# A minibinder for the A-factor receptor protein

The binder covers a patch of helices and connecting loops on the A-factor receptor protein from Alphaproteobacteria, and reaches the target's N-terminal tail. All structures and binding effects here are computed, not measured.

Target sequence: MTDPSIDLEPKNKPRQKRAIETYERVLDVAARLLEDEGVERISTNLIAEKADVTPPTLYRYFPNKYAVLRALGDRLMQEQNEVFERFLTDAGDSIEAQIDGTYENLMETLRVTEQHPGGLSIMRALRAVPTLQQVRLASHHQVTDEWVEHLSTLLPNIPKPELWIKARLTVDIGYAAIEMAMEEQELASETVLREATTAITAYWQQIISSSK

Starting binder, 68 residues: MAGEYEDLPDEDQDEVFRLVYARLDEITDRLLAAGRPEAALGLVDDDPIRRRIFEETYEEVAAAARRR

Predicted starting complex, target first:
């Protein structure tokens, strides 16, 4: 009668050291399978097998492969958003420092993505898999909302809804450039991200000039 | 009202969950292929459909175990 995952749905991730290690191993296995096989060739039983966990144990955390992929996407985007949040903190109340730091922000976000198991494949799944698109959009909205709170104090002549669109677009431009840098293996990542920096910087310098 | 699946031998418990996973994956994949992501998302978050699949699967495995 009772679905065990309902009673065990975590309000928080596992807190015990061994359970945390198993949970993370499942995510790392899923990332590898996503990279090697693609979403449509993954099964939840295959994840359990490759992670060396029994199906009942895995079901305590995840009802199916899409729940695993959702948690995986959340992990990657949290690491990416932490880069952006640190960047905003370091720049403080200086919009010039935010603009000047664009390249470093993009490069560190690329580094985090490259170091995450299956990073590019996860980014692609977050865009292409309909049940995961909401996760991506929610994460981008969170970063955009935080950035707009800072920008609205620095650019008070621009209404928040207008700032939101500009910031939201900039987030997508940044991720498109990161994806290009990872996909175009014959191009230096630095070259791609410097071009993206030029575009983003020009856009914001024009915004600032126009707001005066 | 507890874990009737817990009364089964370990191998049958594993079989229940293995079958549940295969059935949930199959249905979710079909819903996504049909362009119905809201219905597929419901299977991730929606307890009634998952609960029914689990209960039916448990009864199937338990019946097979009783014949042994």
């Amino acid at each position: 009668m009772t679905d065990p995952s309902i009673d065990l749905e975590p309000k928080n991730k596992p807190r015990q050291k061994r359970a945390i290690e198993t949970y993370e191993r499942v995510l790392d296995v899923a990332a590898r399978l996503l990279e090697d096989e693609g979403v449509e060739r993954i099964s939840t039983n295959l994840i359990a097998e490759k992670a060396d966990v029994t199906p009942p144990t895995l079901y305590r955390y995840f009802p199916n492969k899409y729940a695993v992929l959702r948690a995986l996407g959340d992990r990657l985007m949290q690491e990416q958003n932490e880069v952006f949040e640190r960047f905003l903190t370091d720049a403080g109340d200086s919009i010039e420092a935010q603009i000047d730091g664009t390249y470093e922000n993009l490069m560190e976000t690329l580094r985090v993505t490259e170091q995450h198991p299956g990073g590019l494949s996860i980014m692609r799944a977050l865009r292409a898999v309909p049940t995961l698109q909401q996760v991506r959009l929610a994460s981008h909205h969170q970063v955009t909302d935080e950035w707009v709170e800072h920008l609205s104090t620095l650019l008070p002549n621009i209404p928040k809804p207008e700032l939101w669109i500009k910031a939201r677009l900039t987030v997508d431009i940044g991720y498109a450039a990161i994806e290009m840098a990872m996909e175009e293996q014959e191009l230096a990542s630095e070259t791609v991200l410097r071009e993206a920096t030029t575009a983003i910087t020009a856009y914001w310098q024009q915004i600032i000039s126009s707001s005066k | 009202m507890a874990g009737e699946y817990e009364d089964l031998p370990d191998e049958d418990q594993d079989e229940v969950f293995r079958l549940v996973y295969a059935r949930l994956d199959e249905i979710t994949d079909r819903l996504l292929a049909a362009g119905r992501p809201e219905a597929a998302l419901g299977l991730v978050d929606d307890d009634p459909i998952r609960r029914r699949i689990f209960e039916e699967t448990y009864e199937e495995v338990a019946a097979a175990a009783r014949r042994r």

Each candidate carries mutations of the reference, the best binder so far, which is initially the starting design.

## The first helix and the target's tail

The first candidate changes aspartate 25 to proline. The aspartate hydrogen-bonds to target Thr44 and rests against Lys65. Predicted binding comes out far weaker than for the reference, and no reliable pose emerges. Proline cannot make the same bonds and probably distorts the helix.

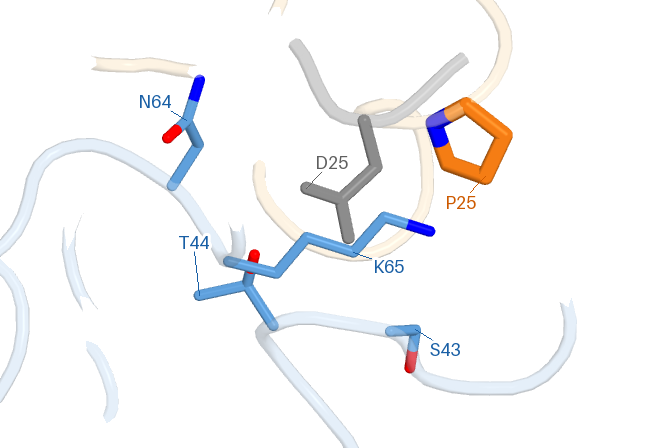
Aspartate 25 to proline, laid onto the earlier pose, with the old side chain gray, the new one orange, and target Ser43, Thr44, Asn64 and Lys65 blue. Throughout, dashed lines are the polar contacts of just the one model drawn; the text follows the consensus of the predictions, so the two can differ.

Next comes arginine 51 to tyrosine, at a third-helix position that only grazes target Met1 and Asp3. The target is predicted to be engaged far worse, with no dependable placement of the binder. Such faint contacts do not explain the loss.

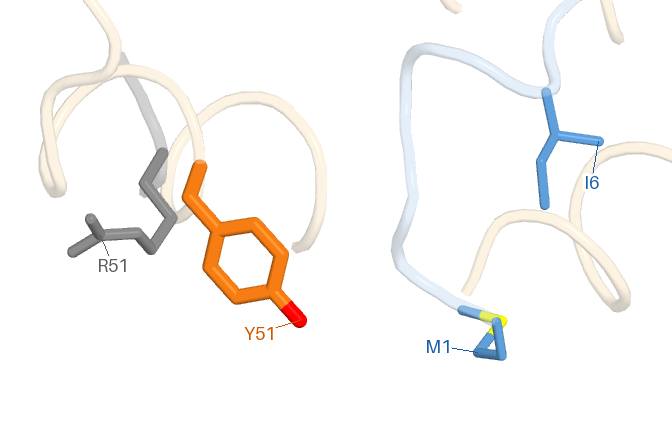
Arginine 51 to tyrosine, near target Met1 and Ile6.

Aspartate 14 to leucine alters a residue that brushes target Thr54, Pro55 and Pro56. This variant is predicted to bind much like the reference and is not kept. Leucine settles against Thr54 and Pro56, but binder Tyr5 leaves target Pro4, perhaps offsetting the gain.

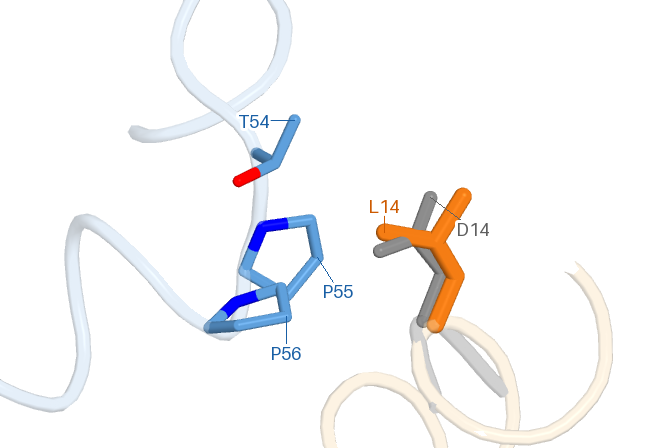
Aspartate 14 to leucine, beside target Thr54, Pro55 and Pro56.

Tyrosine 21 to histidine comes paired with aspartate 29 to asparagine. The tyrosine nestles among target Thr44, Asn45, Pro55, Leu58, Tyr59, Pro63 and Asn64, hydrogen-bonding to the backbone of Tyr59 and Phe62. The aspartate forms a salt bridge with target Lys65 and a hydrogen bond with Tyr66. The predicted effect on binding is negative. Histidine keeps much of the packing and bonds to Asn45 instead, while asparagine holds Tyr66 but loses the salt bridge. Either the more polar ring or the missing charge could be responsible.

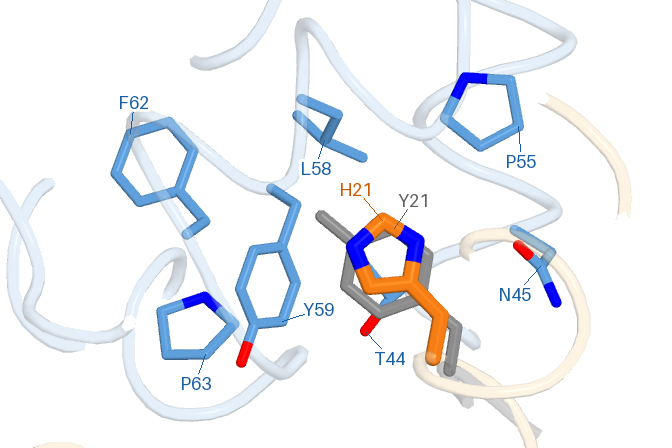
Tyrosine 21 to histidine, among target Thr44, Asn45, Pro55, Leu58, Tyr59, Phe62 and Pro63.

Leucine 24 to aspartate replaces a residue in light contact with target Tyr59, Pro63 and Asn64. Modelled binding comes out far weaker, and the pose becomes uncertain. A charge may be costly in this sheltered spot, or the leucine may support the binder's fold.

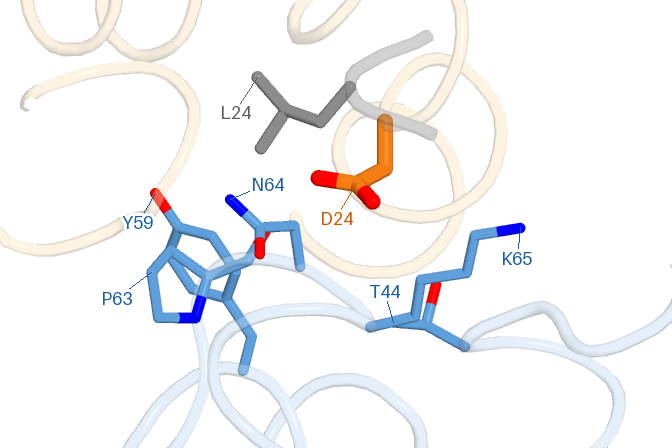
Leucine 24 to aspartate, near target Thr44, Tyr59, Pro63, Asn64 and Lys65.

Glutamate 4 to phenylalanine changes a loop residue that skims target Met1. The target is predicted to be engaged about as well, and the reference stays. The ring finds no lasting partner, and several contacts with the target's tail disappear, suggesting they contribute little.

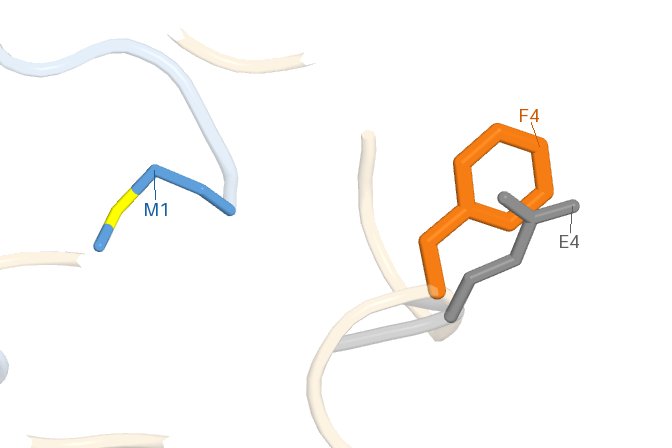
Glutamate 4 to phenylalanine, near target Met1.

## Around the target's Pro55 and Tyr59

Tyrosine 21 to phenylalanine, in the pocket already described, accompanies alanine 40 to histidine, where the second helix just reaches target Thr131. This variant is a stronger predicted binder and becomes the reference, carrying both mutations. The pose shifts: phenylalanine keeps most of the packing without the hydrogen bonds, and histidine makes no consistent contact. A nonpolar ring may suit the pocket better, but neither mutation is tested alone.

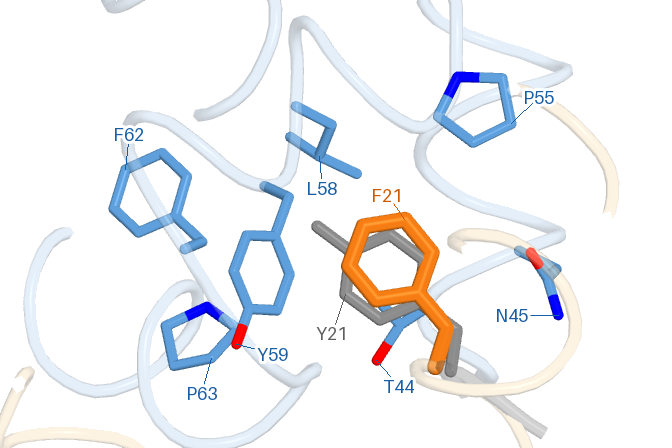
Tyrosine 21 to phenylalanine, among target Thr44, Asn45, Pro55, Leu58, Tyr59, Phe62 and Pro63.

Phenylalanine 54 to glutamate alters a third-helix residue with no regular target partner in this reference. The expected effect on binding is neutral, so it is not adopted. Glutamate touches and hydrogen-bonds to target Tyr59, perhaps only repaying the cost of shedding water.

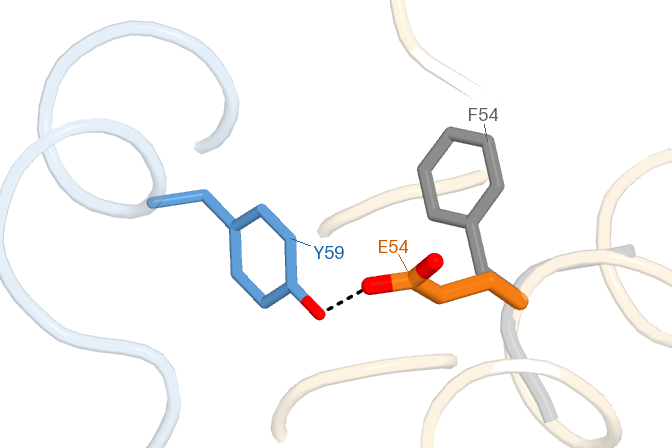
Phenylalanine 54 to glutamate, beside target Tyr59.

The next candidate combines aspartate 14 to glutamate with phenylalanine 21 to valine. The aspartate now rests on target Pro55, and the ring fills the neighboring pocket. Computed binding comes out far weaker. Glutamate reaches Thr54 and Pro56, while valine retains only Thr44 and Tyr59. An underfilled pocket is the likely cause, although the glutamate cannot be ruled out.

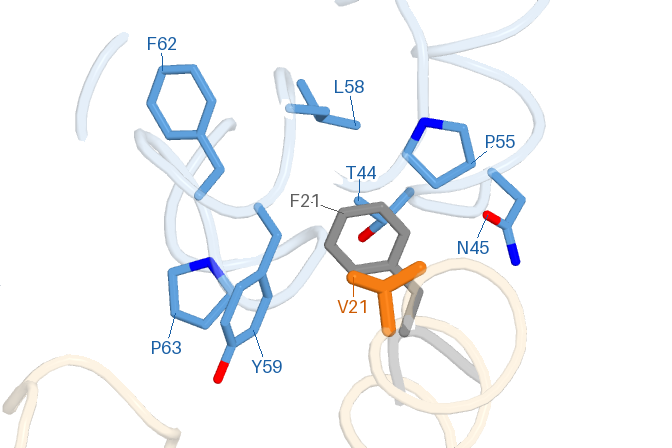
Phenylalanine 21 to valine, among target Thr44, Asn45, Pro55, Leu58, Tyr59, Phe62 and Pro63.

Phenylalanine 17 to isoleucine changes the residue covering target Pro55, Pro56 and Tyr59. The target is predicted to be engaged better, and this becomes the reference. Isoleucine touches the same nonpolar patch, so the contacts alone do not explain the gain.

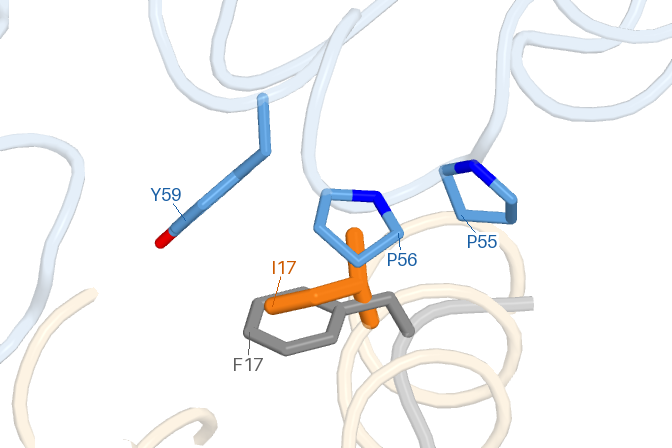
Phenylalanine 17 to isoleucine, against target Pro55, Pro56 and Tyr59.

## Along the target's Thr44 and Asn64 to Tyr66

Aspartate 25 to glutamate lengthens the side chain that bonds to target Thr44 and leans on Lys65. This variant is a weaker predicted binder. Glutamate keeps those contacts and adds target Ser43 and the Lys65 backbone, but binder Asp29 loses its salt bridge to Lys65. The extra length probably disturbs this polar network.

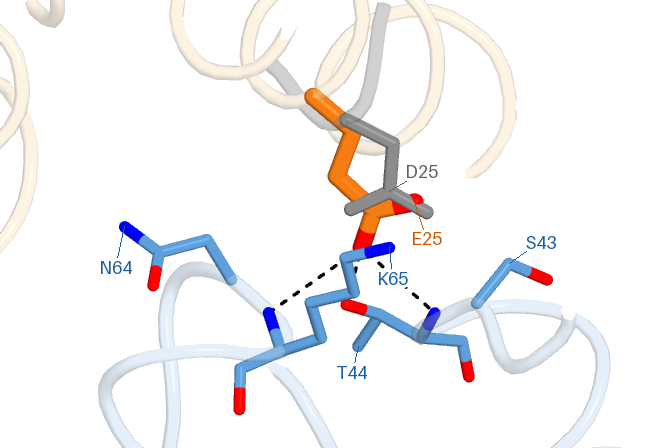
Aspartate 25 to glutamate, near target Ser43, Thr44, Asn64 and Lys65.

Isoleucine 17 to tyrosine, over target Pro55, Pro56 and Tyr59, comes with threonine 28 to leucine, against target Tyr66. The binding outlook is predicted to be neutral, and neither is kept. Tyrosine covers the same patch and leucine adds Asn64, while binder Val20 and His40 lose contact with the target. Opposing effects could be cancelling.

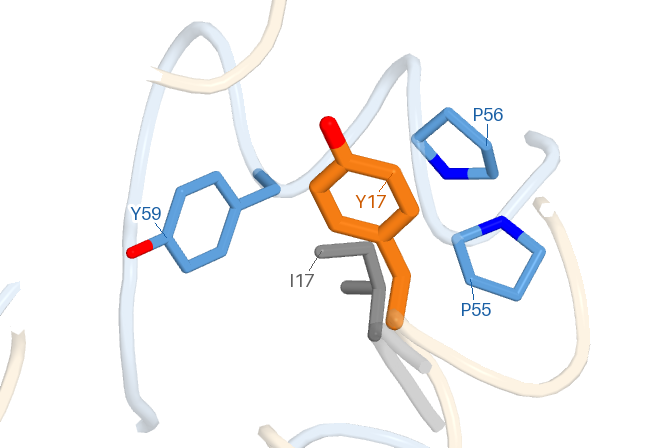
Isoleucine 17 to tyrosine, against target Pro55, Pro56 and Tyr59.

Leucine 43 to isoleucine alters a second-helix residue resting on target Ala67. Predicted binding comes out about equal, leaving the reference unchanged. Isoleucine merely grazes target Asn64, so the Ala67 contact seems dispensable.

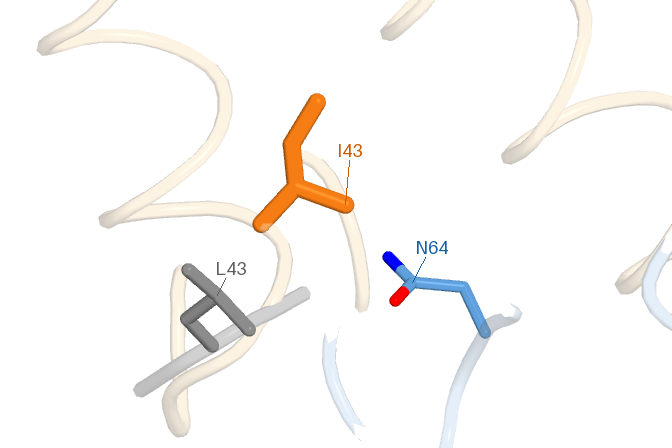
Leucine 43 to isoleucine near target Asn64, with the old binder laid onto the new pose.

Threonine 28 to tyrosine enlarges a residue lying against target Tyr66. The target is predicted to be engaged better, making this the reference. The partner is still Tyr66, and an aromatic ring plausibly covers it more fully than threonine does.

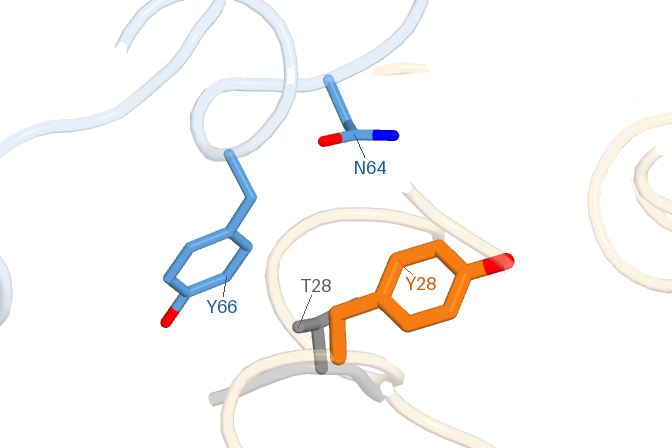
Threonine 28 to tyrosine, beside target Asn64 and Tyr66.

## Near the target's Asn45 and N-terminus

Arginine 18 to threonine changes a residue whose backbone hydrogen-bonds to target Asn45. This variant is no different in predicted binding and is set aside. The bond survives, presumably because it does not need the side chain.

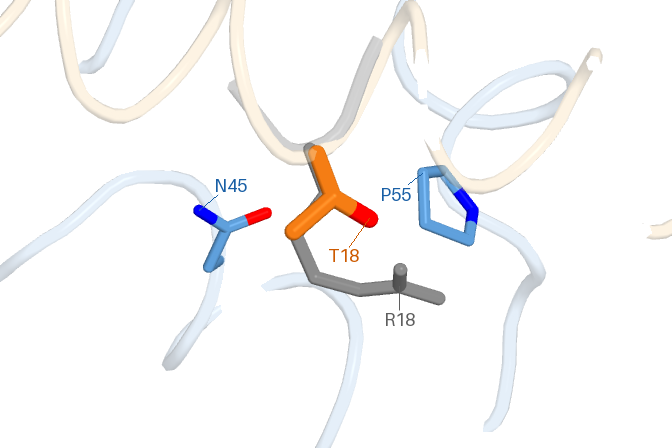
Arginine 18 to threonine, near target Asn45 and Pro55.

Aspartate 25 to glutamate returns, now with arginine 50 to aspartate. The aspartate bonds to target Thr44 and Lys65. The arginine forms a salt bridge with target Asp3, hydrogen-bonds to Ser5 and Tyr59, and lies against Pro63. The predicted effect is strongly negative, with no trustworthy pose. Glutamate was already unfavorable alone, and a negative charge facing Asp3 probably adds repulsion.

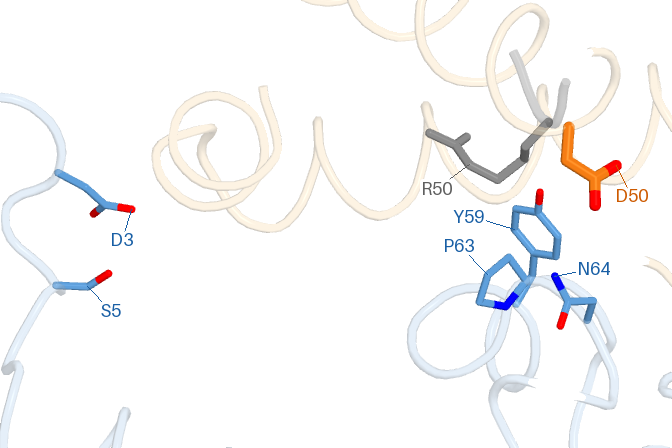
Arginine 50 to aspartate, near target Asp3, Ser5, Tyr59, Pro63 and Asn64.

Glutamate 4 to alanine trims the loop residue that skims target Met1. Modelled binding comes out about equal, and the reference stays. Alanine makes the same faint contact, again suggesting an undemanding position.

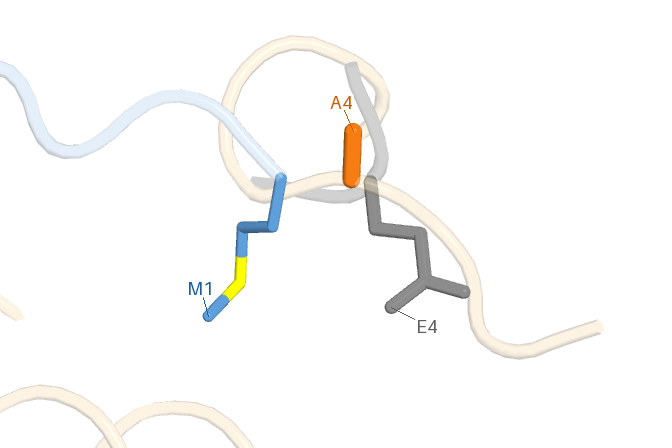
Glutamate 4 to alanine, near target Met1.

## What the target wants

The best design overall carries Ile17, Phe21, Tyr28 and His40. It has a confidently modelled interface and is predicted to bind far better than the start.

Final binder: MAGEYEDLPDEDQDEVIRLVFARLDEIYDRLLAAGRPEAHLGLVDDDPIRRRIFEETYEEVAAAARRR

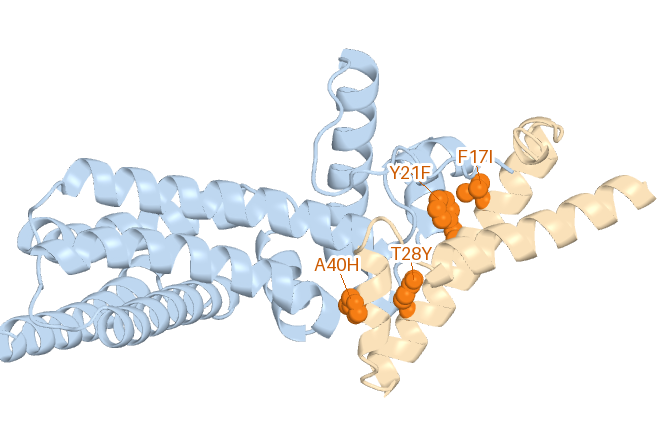
The final complex, with the target pale blue, the binder pale orange and the side chains that differ from the start as orange spheres.

The predictions favor an interface carried by the binder's first helix. Position 21 suits a large nonpolar ring in the pocket lined by target Pro55, Leu58, Tyr59 and Pro63. Position 17 prefers isoleucine to phenylalanine over the target's Pro55 and Pro56, and position 28 prefers tyrosine to threonine against target Tyr66.

Beside this packing, the predictions favor a short aspartate at binder position 25 for target Thr44. They also support keeping binder Asp29 opposite target Lys65 and binder Arg50 opposite target Asp3, though neither is changed alone. Binder positions 4, 14, 18, 43 and 54 tolerate the single substitutions tried.

The binder changes to avoid are proline or glutamate at 25, aspartate at 24, tyrosine at 51 and, probably, a small side chain at 21.